Designing a minibinder against a cyanobacterial response regulator receiver protein

The target is a response regulator receiver protein from Cyanobacteriota, possibly a single domain of a longer chain.

Target sequence: MSRILIAEDEERIAAFIEKGLINNGFQVAIADNGEAALQMLEDDAFDLLLLDMQLPIKSGWIVLEKLQAQKKYIPIIIISAYFDAREVINKLPNQNIIDYVAKPFRFADLLMRIQNSLRLSNSYLAQI

The starting binder is a helical miniprotein of 91 residues: SPSAEDVLAFLERLLDVVEEAAETEPLSPAEKQFADWLEEQREDLEEDGEDEDPDDLELAVAQLRQFFRRFLPDPPGAEEIASIFEEFFNQ

Predicted starting complex, target first:
Amino acid sequence: MSRILIAEDEERIAAFIEKGLINNGFQVAIADNGEAALQMLEDDAFDLLLLDMQLPIKSGWIVLEKLQAQKKYIPIIIISAYFDAREVINKLPNQNIIDYVAKPFRFADLLMRIQNSLRLSNSYLAQI
Amino acid sequence: SPSAEDVLAFLERLLDVVEEAAETEPLSPAEKQFADWLEEQREDLEEDGEDEDPDDLELAVAQLRQFFRRFLPDPPGAEEIASIFEEFFNQ
Repeated sequence: MSRILIAEDEERIAAFIEKGLINNGFQVAIADNGEAALQMLEDDAFDLLLLDMQLPIKSGWIVLEKLQAQKKYIPIIIISAYFDAREVINKLPNQNIIDYVAKPFRFADLLMRIQNSLRLSNSYLAQI
Repeated sequence: SPSAEDVLAFLERLLDVVEEAAETEPLSPAEKQFADWLEEQREDLEEDGEDEDPDDLELAVAQLRQFFRRFLPDPPGAEEIASIFEEFFNQ
């Protein structure tokens, strides 16, 4: 059973994603800011991070920088507002980032990208 | 949970407000992106609305509200737009 961390500060959005992922057999935790996301990644094991780039307090950029400095290698799907997609792609370190999702997204598309990412990383298959 | 019909009516209300505001002042790039996203959601629902998951529709609307609040703090019609979102989520 794969465990996913959602780093999203908007409670409604996080709750909708959480509900959908739990209904599809995932374990889920929610961090509502970048500092909380980093602490949770230190305290527990996750198979995937869903990272909103526009988090309060510590932005998604800071989360990425800290994970890279700590040599913490977890698959990350970046979630960002559509009009900045090219700038995000051009500035991001590539080693942890396995996909990008533009807002607004549909849950079915996000779910498919999550399932594909876990299958390709073999984390999902290794647990069978 | 809202039906596709409920969400279509909601999107048309928002588009009406944005279009009326555009008659008095040109839309900023962020306002235009918001309007374009509203129109894309409306078109998608007209084509495939009967197959849409109500939770997915609510997620889409929540993301539009987040964009509005983060990037459009005081556009023309902002109070009316905010009220329309509040009506949608408080039903």

The site includes a target helix bearing Arg12, Ile13, Phe16 and Ile17, the stretch from Lys103 to Ala108, a polar cluster of Glu8, Asp9, Glu10, Asp52 and Gln54, and a loop carrying Ala81 and Tyr82. All structures and effects here are predictions from a structural model, plausible but not checked by experiment. Each variant edits the template, meaning the best binder so far, and is compared with it.

1. Trp37→Thr/Leu45→Val/Phe68→Gln is predicted to bind more tightly. In the binder's second helix, Trp37 lies across target Tyr82, Lys103 and Pro104, whereas Thr keeps only Pro104. Val45 grazes target Arg106, and neither residue at 68 makes steady contact. Binder Gln41 now reaches target Pro104 and hydrogen bonds to Arg106, while contacts with target Phe83 disappear. Removing bulk may let the helix settle differently, though no single edit can be credited. This becomes the template.

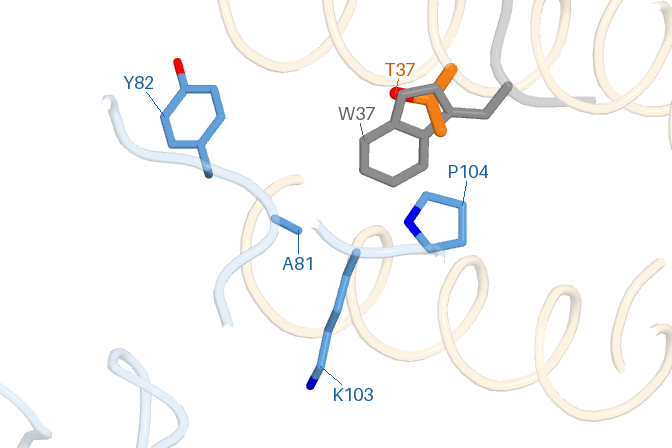
Trp37→Thr beside target Tyr82, Lys103 and Pro104, with the old side chain gray, the new one orange and target residues blue. Dashes in these pictures mark polar contacts in a single prediction; the text goes by what most predictions agree on, which may be fewer bonds.

2. Phe67→Ile is predicted to boost binding. On the binder's third helix, Ile retains the ring's contacts with target Ala81 and Tyr82 and adds Lys103. Binder Thr37 and the backbone of Gln33 also gain hydrogen bonds to that tyrosine, though a salt bridge from binder Glu58 to target Arg12 goes. A compact, branched hydrophobe seems to fit better here, and the edit is carried forward.

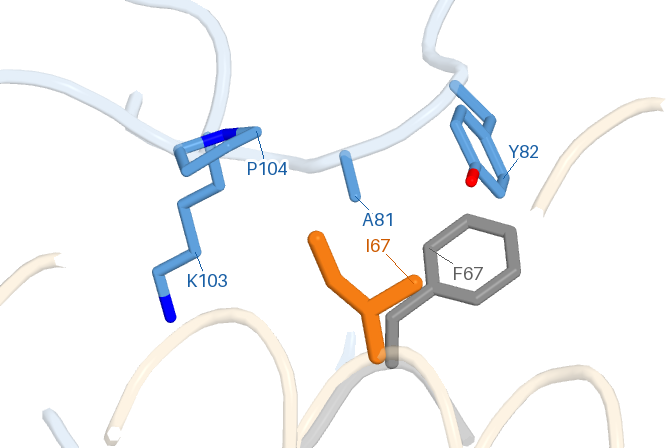
Phe67→Ile with target Ala81, Tyr82, Lys103 and Pro104.

3. Leu59→Phe is predicted to be neutral. Leu59, also on the third helix, sits among target Ile13, Phe16, Phe105 and Phe107. The ring reaches Ile17 but gives up Phe107, and binder Asp55 loses its salt bridge to target Lys19. This greasy patch apparently accepts either side chain. The template keeps Leu.

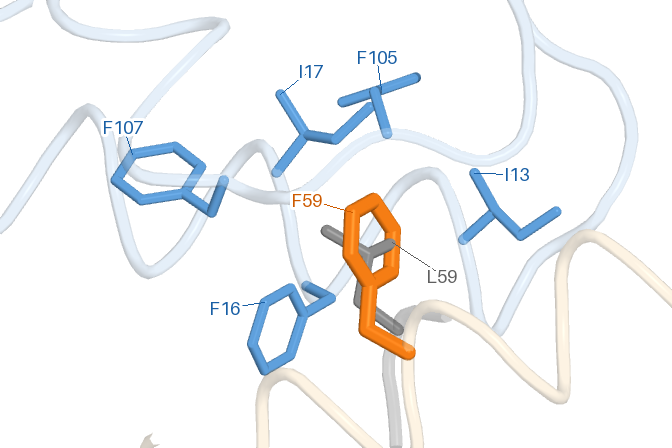
Leu59→Phe among target Ile13, Phe16, Ile17, Phe105 and Phe107.

4. With Phe71→His, binding is predicted to be weaker. His still touches target Tyr82 and adds a hydrogen bond to Gln54, but binder Gln33 and Thr37 lose their bonds to Tyr82, as does binder Gln66 to target Asp9. The new polar contact probably fails to repay the loss of a larger, more hydrophobic ring. Phe stays.

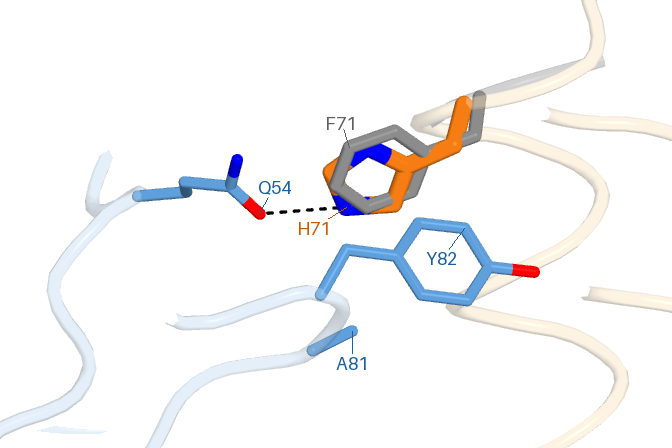
Phe71→His near target Gln54, Ala81 and Tyr82.

5. Glu52→Lys is predicted to leave binding about the same. This binder loop residue goes from a salt bridge with target Arg106 to a positive charge beside it. Tolerance of that reversal suggests the pair contributes little, perhaps because a loop can move and water screens the charges. The template is unchanged.

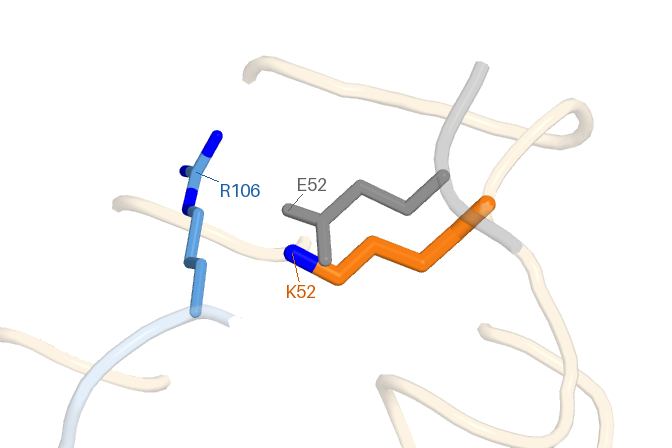
Glu52→Lys next to target Arg106.

6. Gln33→Gly/Asp56→Gln/Glu58→Asp/Leu59→Phe is predicted to bind much worse. Gly33 leaves target Tyr82. Gln56 keeps the hydrogen bond to target Phe107's backbone but loses Asp's snug fit against Arg106 and Phe107. Asp58 trades target Phe16 for a salt bridge with Arg12. Since Phe59 alone is neutral, suspicion falls on the other edits, including a glycine that may loosen the second helix. None is kept.

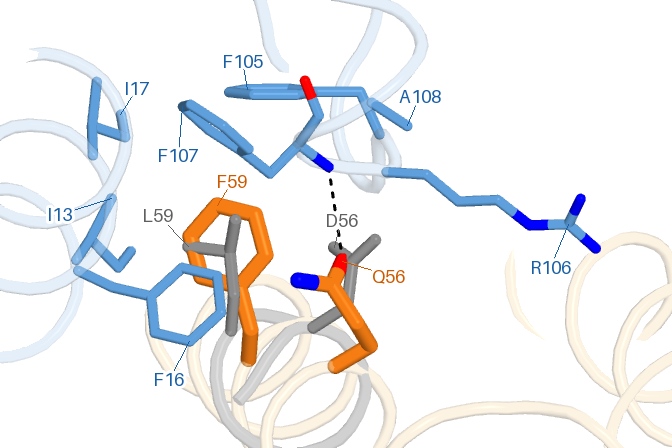
Leu59→Phe and Asp56→Gln with target Ile13, Phe16, Phe105, Arg106 and Phe107.

7. Asp56→Glu/Leu59→Phe/Arg70→Lys is predicted to diminish binding. Glu56 holds the backbone bond to target Phe107 while shifting toward Phe16, and Phe59 again swaps Phe107 for Ile17. Lys70 preserves Arg's salt bridges to target Asp9 and Asp52. The binder's hydrogen bonds to target Tyr82 lapse, but these conservative changes offer no clear culprit. The template stands.

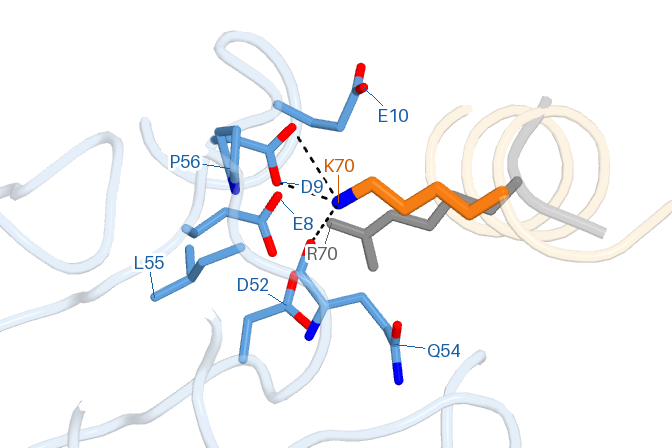
Arg70→Lys facing target Glu8, Asp9, Asp52 and Gln54.

8. Glu52→Tyr/Asp56→Trp/Gln66→His/Phe71→Tyr is predicted to be strongly deleterious and is dropped. Tyr52 leaves target Arg106, and Trp56 forfeits the bond to the Phe107 backbone. His66 still bonds to target Asp9 and Lys103 but not Glu8. Tyr71 gains a bond to target Gln54, while binder Arg70 separates from target Asp52. Rings may be poor replacements for these well-placed polar groups, although the effects cannot be separated.

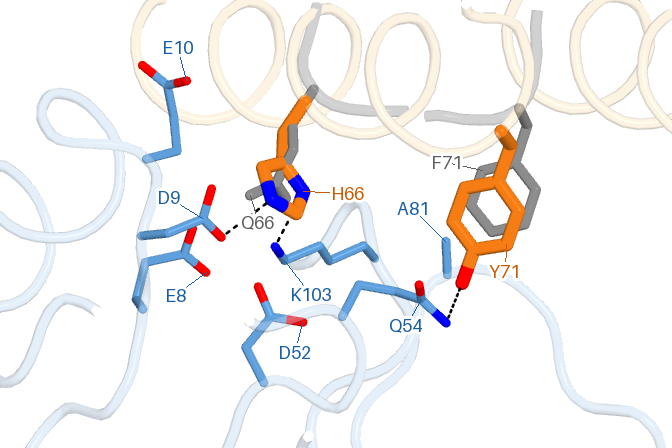
Gln66→His and Phe71→Tyr with target Glu8, Asp9, Gln54, Ala81 and Lys103.

9. Much weaker binding is predicted for Glu58→Gln/Ala62→Gly/Arg65→Met/Phe89→Ile. Gln58 loses target Phe16, and both Gly62 and Ile89, the latter on the binder's fourth helix, lose target Arg12. Met65 removes a like charge near Arg12 but makes no steady contact. The likely costs are thinner coverage of this target helix and a destabilizing glycine in the binder's third helix. The edits are discarded.

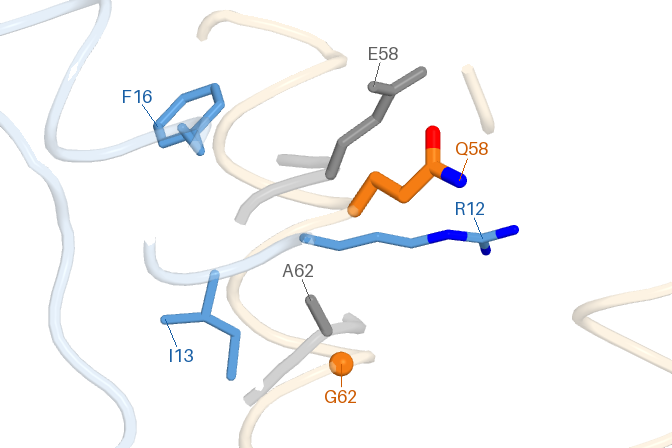
Ala62→Gly and Glu58→Gln opposite target Arg12, Ile13 and Phe16.

10. Arg65→Pro is predicted to bind far more weakly. The only direct change is relief of the like charge near target Arg12, which should be harmless. Proline, however, lacks the backbone NH that a helix needs, and probably distorts the binder's main contact helix. Consistent with that, the distant hydrogen bonds to target Tyr82 vanish. Arg stays.

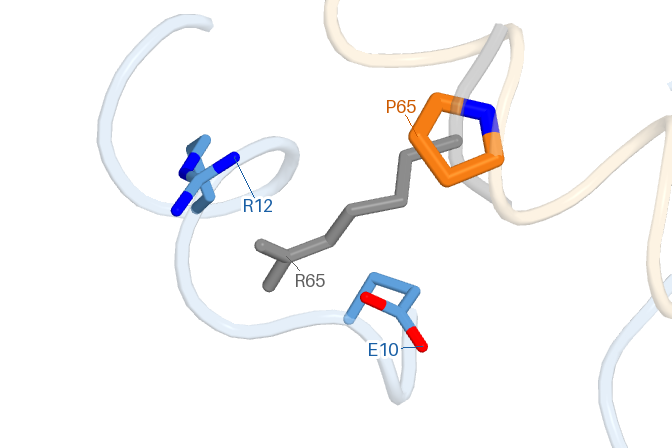
Arg65→Pro near target Glu10 and Arg12.

11. Asp56→Glu/Ala62→Glu/Arg70→Leu is predicted to diminish binding sharply. Glu56 adds a bond to the backbone of target Ala108, and Glu62 forms a salt bridge with Arg12. Leu70, though, merely touches target Gln54, abandoning Arg's bond to its backbone and the salt bridges to Asp9 and Asp52. Leaving those acids unpartnered plausibly outweighs the gains. The template is retained.

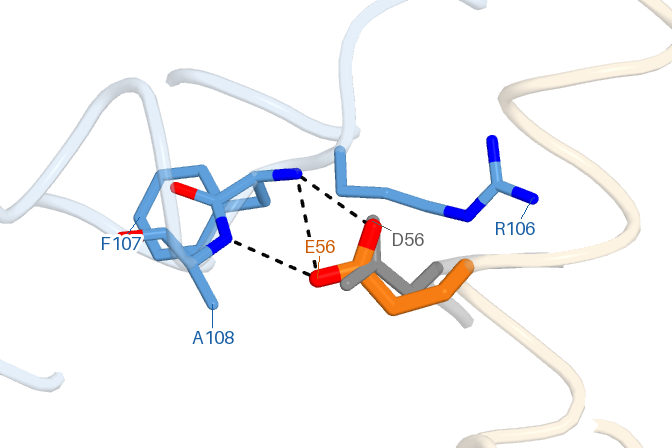
Asp56→Glu beside target Arg106, Phe107 and Ala108.

12. For Arg65→Tyr, predicted binding hardly changes. Tyr removes the like charge near target Arg12 and finds no steady partner. That repulsion therefore seems minor, which supports a backbone explanation for the proline result. The edit is not adopted.

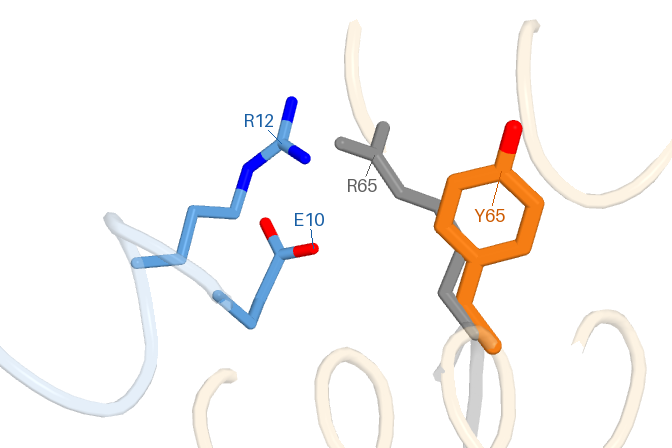
Arg65→Tyr near target Glu10 and Arg12.

13. Ala60→Thr is predicted to be highly deleterious. Ala only brushes target Pro104 and Arg106, and Thr adds a faint touch on Phe105. Yet the second helix rearranges its contacts, with binder Gln33 moving from target Tyr82 to Phe83 and Thr37 losing its bond to Tyr82. A branched side chain may be too bulky here, and Thr is also a poorer helix former. Ala stays.

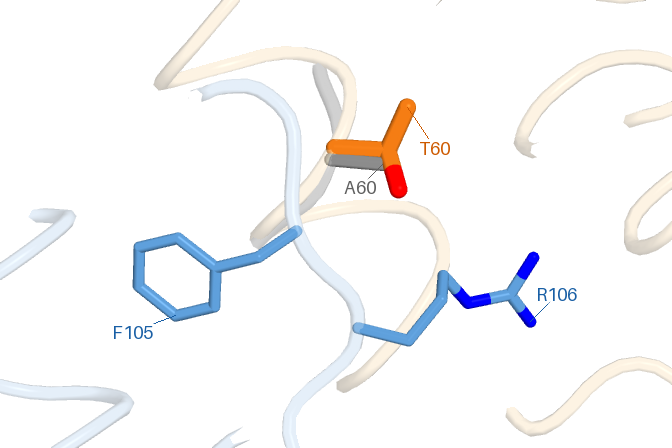
Ala60→Thr beside target Phe105 and Arg106.

14. Thr37→Ile/Asp56→Thr/Leu59→Met/Arg70→Val is predicted to bind far worse. Ile37 cannot hydrogen bond to target Tyr82, and Thr56 lets go of Arg106 and Phe107. Met59 retains only Phe16 of the target's hydrophobic patch, while Val70 touches Gln54 and Ala81 but cannot pair with the acids. With so much of the interface eroded, no single edit can be blamed, and none is kept.

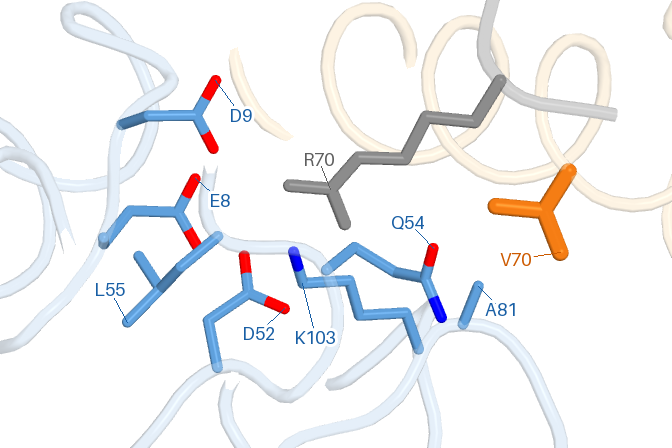
Arg70→Val with target Asp9, Asp52, Gln54 and Ala81.

15. Gln41→Thr/Asp56→Glu/Arg65→Lys/Arg69→Met is predicted to be neutral overall. Thr41 loses the hydrogen bond to target Arg106, Met69 loses a salt bridge to Glu10, and Lys65 has no steady partner. Glu56 bonds to the backbone of target Phe107 and Ala108. Either the lost contacts matter little or the gains offset them. The template remains.

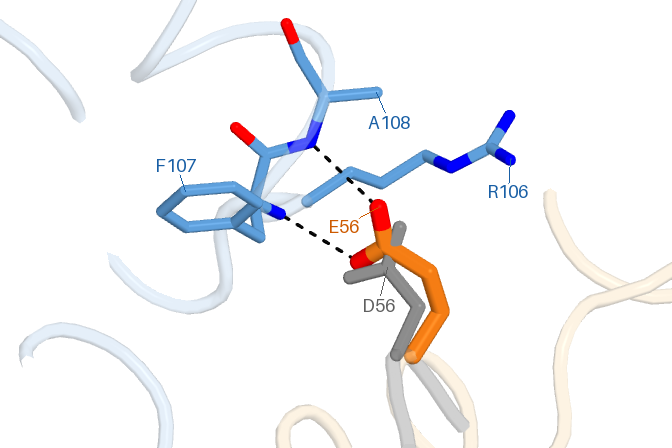
Asp56→Glu with target Arg106, Phe107 and Ala108.

16. Glu52→Asp/Ile67→Phe/Arg70→Glu is predicted to bind much more weakly. The shorter acid at binder position 52 still pairs with target Arg106. Phe67 undoes an earlier gain and touches only target Ala81, while Glu70 puts a negative charge beside target Asp9 in place of Arg's salt bridges. Both of these probably contribute, and the variant is set aside.

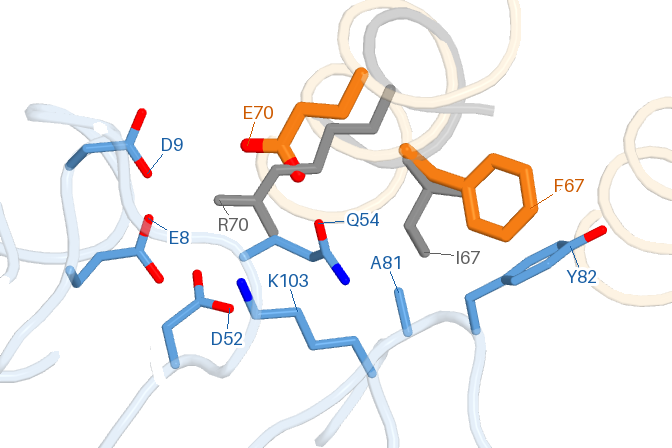
Arg70→Glu and Ile67→Phe with target Asp9, Asp52, Ala81, Tyr82 and Lys103.

17. Asp48→Glu/Leu59→Phe/Ala62→Ile/Arg70→Lys is predicted to be beneficial. Position 48 makes no steady contact either way. Phe59 now reaches target Ile17 without surrendering Phe107, and Ile62 offers Arg12 a larger nonpolar surface. Lys70 keeps target Asp9 and the Gln54 backbone, losing Asp52 but also the like charge near Lys103. Binder Asp56 gains a bond to target Ala108's backbone. Phe59 and Lys70 also occur in variant 7, so context seems to matter, perhaps Ile62 or the retained Asp56. This becomes the template.

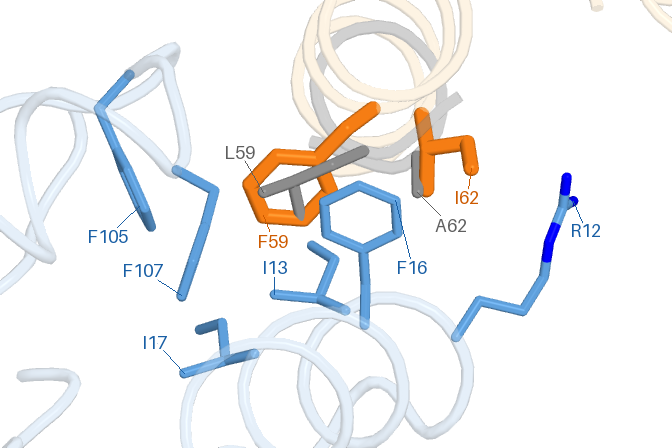
Leu59→Phe and Ala62→Ile against target Arg12, Ile13, Phe16, Ile17, Phe105 and Phe107.

18. Gln33→Tyr/Gln63→Phe/Phe89→Gln is predicted to bind much worse. Tyr33 spreads over target Ala81, Tyr82 and Phe83, and Gln89 gives up only a glancing contact with Arg12. Phe63 loses Gln's hydrogen bond to the backbone of target Phe105, along with its contacts to that residue and Ile13. This central loss is the likeliest cause, though it is not isolated. The template is kept.

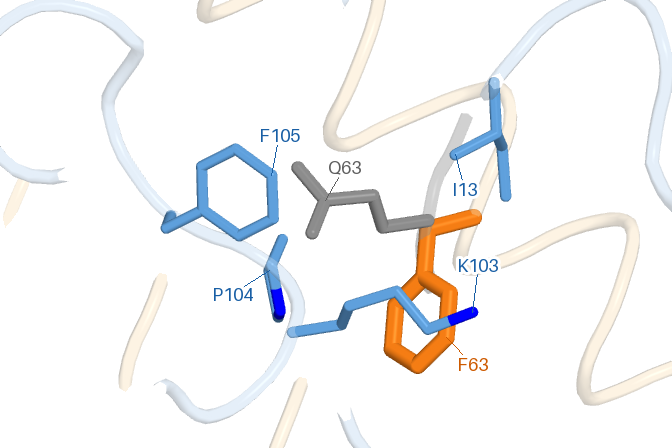
Gln63→Phe among target Ile13, Lys103, Pro104 and Phe105.

The best design is variant 17, which also carries the edits of variants 1 and 2. It is predicted to bind far more tightly than the start, with a confidently modelled interface.

Final sequence: SPSAEDVLAFLERLLDVVEEAAETEPLSPAEKQFADTLEEQREDVEEEGEDEDPDDLEFAVIQLRQIQRKFLPDPPGAEEIASIFEEFFNQ

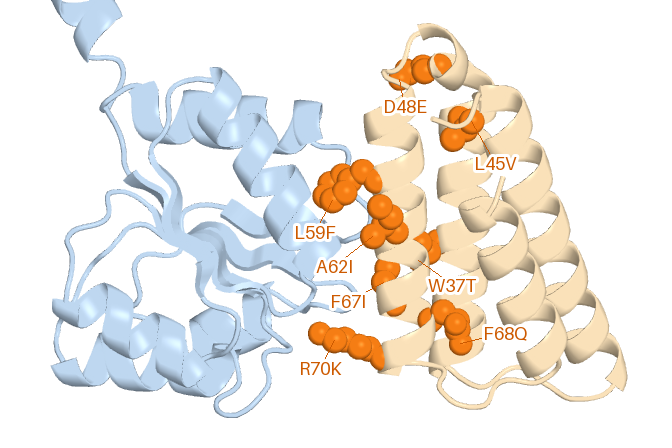
The final complex, with the target pale blue, the binder pale orange and side chains that differ from the start as orange spheres.

The predictions favor an intact third helix that matches each part of the site. Binder position 59 suits Leu or Phe against the target's Ile13, Phe16, Phe105 and Phe107. Next to the target's Tyr82 loop, Ile is preferred to Phe at binder position 67, and Phe to His at 71. Ile62 beside target Arg12 and Thr37 beside Pro104 belong to the best design, though neither is tested alone.

Among the polar positions, the models favor Asp or possibly Glu at binder 56 and Gln at 63 to bond to the target backbone around Phe105 to Ala108. They also favor Gln66 toward target Glu8 and Lys103, and Lys or Arg at 70 toward Asp9. This evidence comes from combined edits and is less direct. The charges at binder positions 52 and 65 seem to matter little.

The predictions argue against proline in the third helix and against enlarging Ala60 to Thr. More tentatively, they disfavor glycine in the contacting helices, aromatic rings at binder positions 56 and 63, and an uncharged or acidic residue at 70.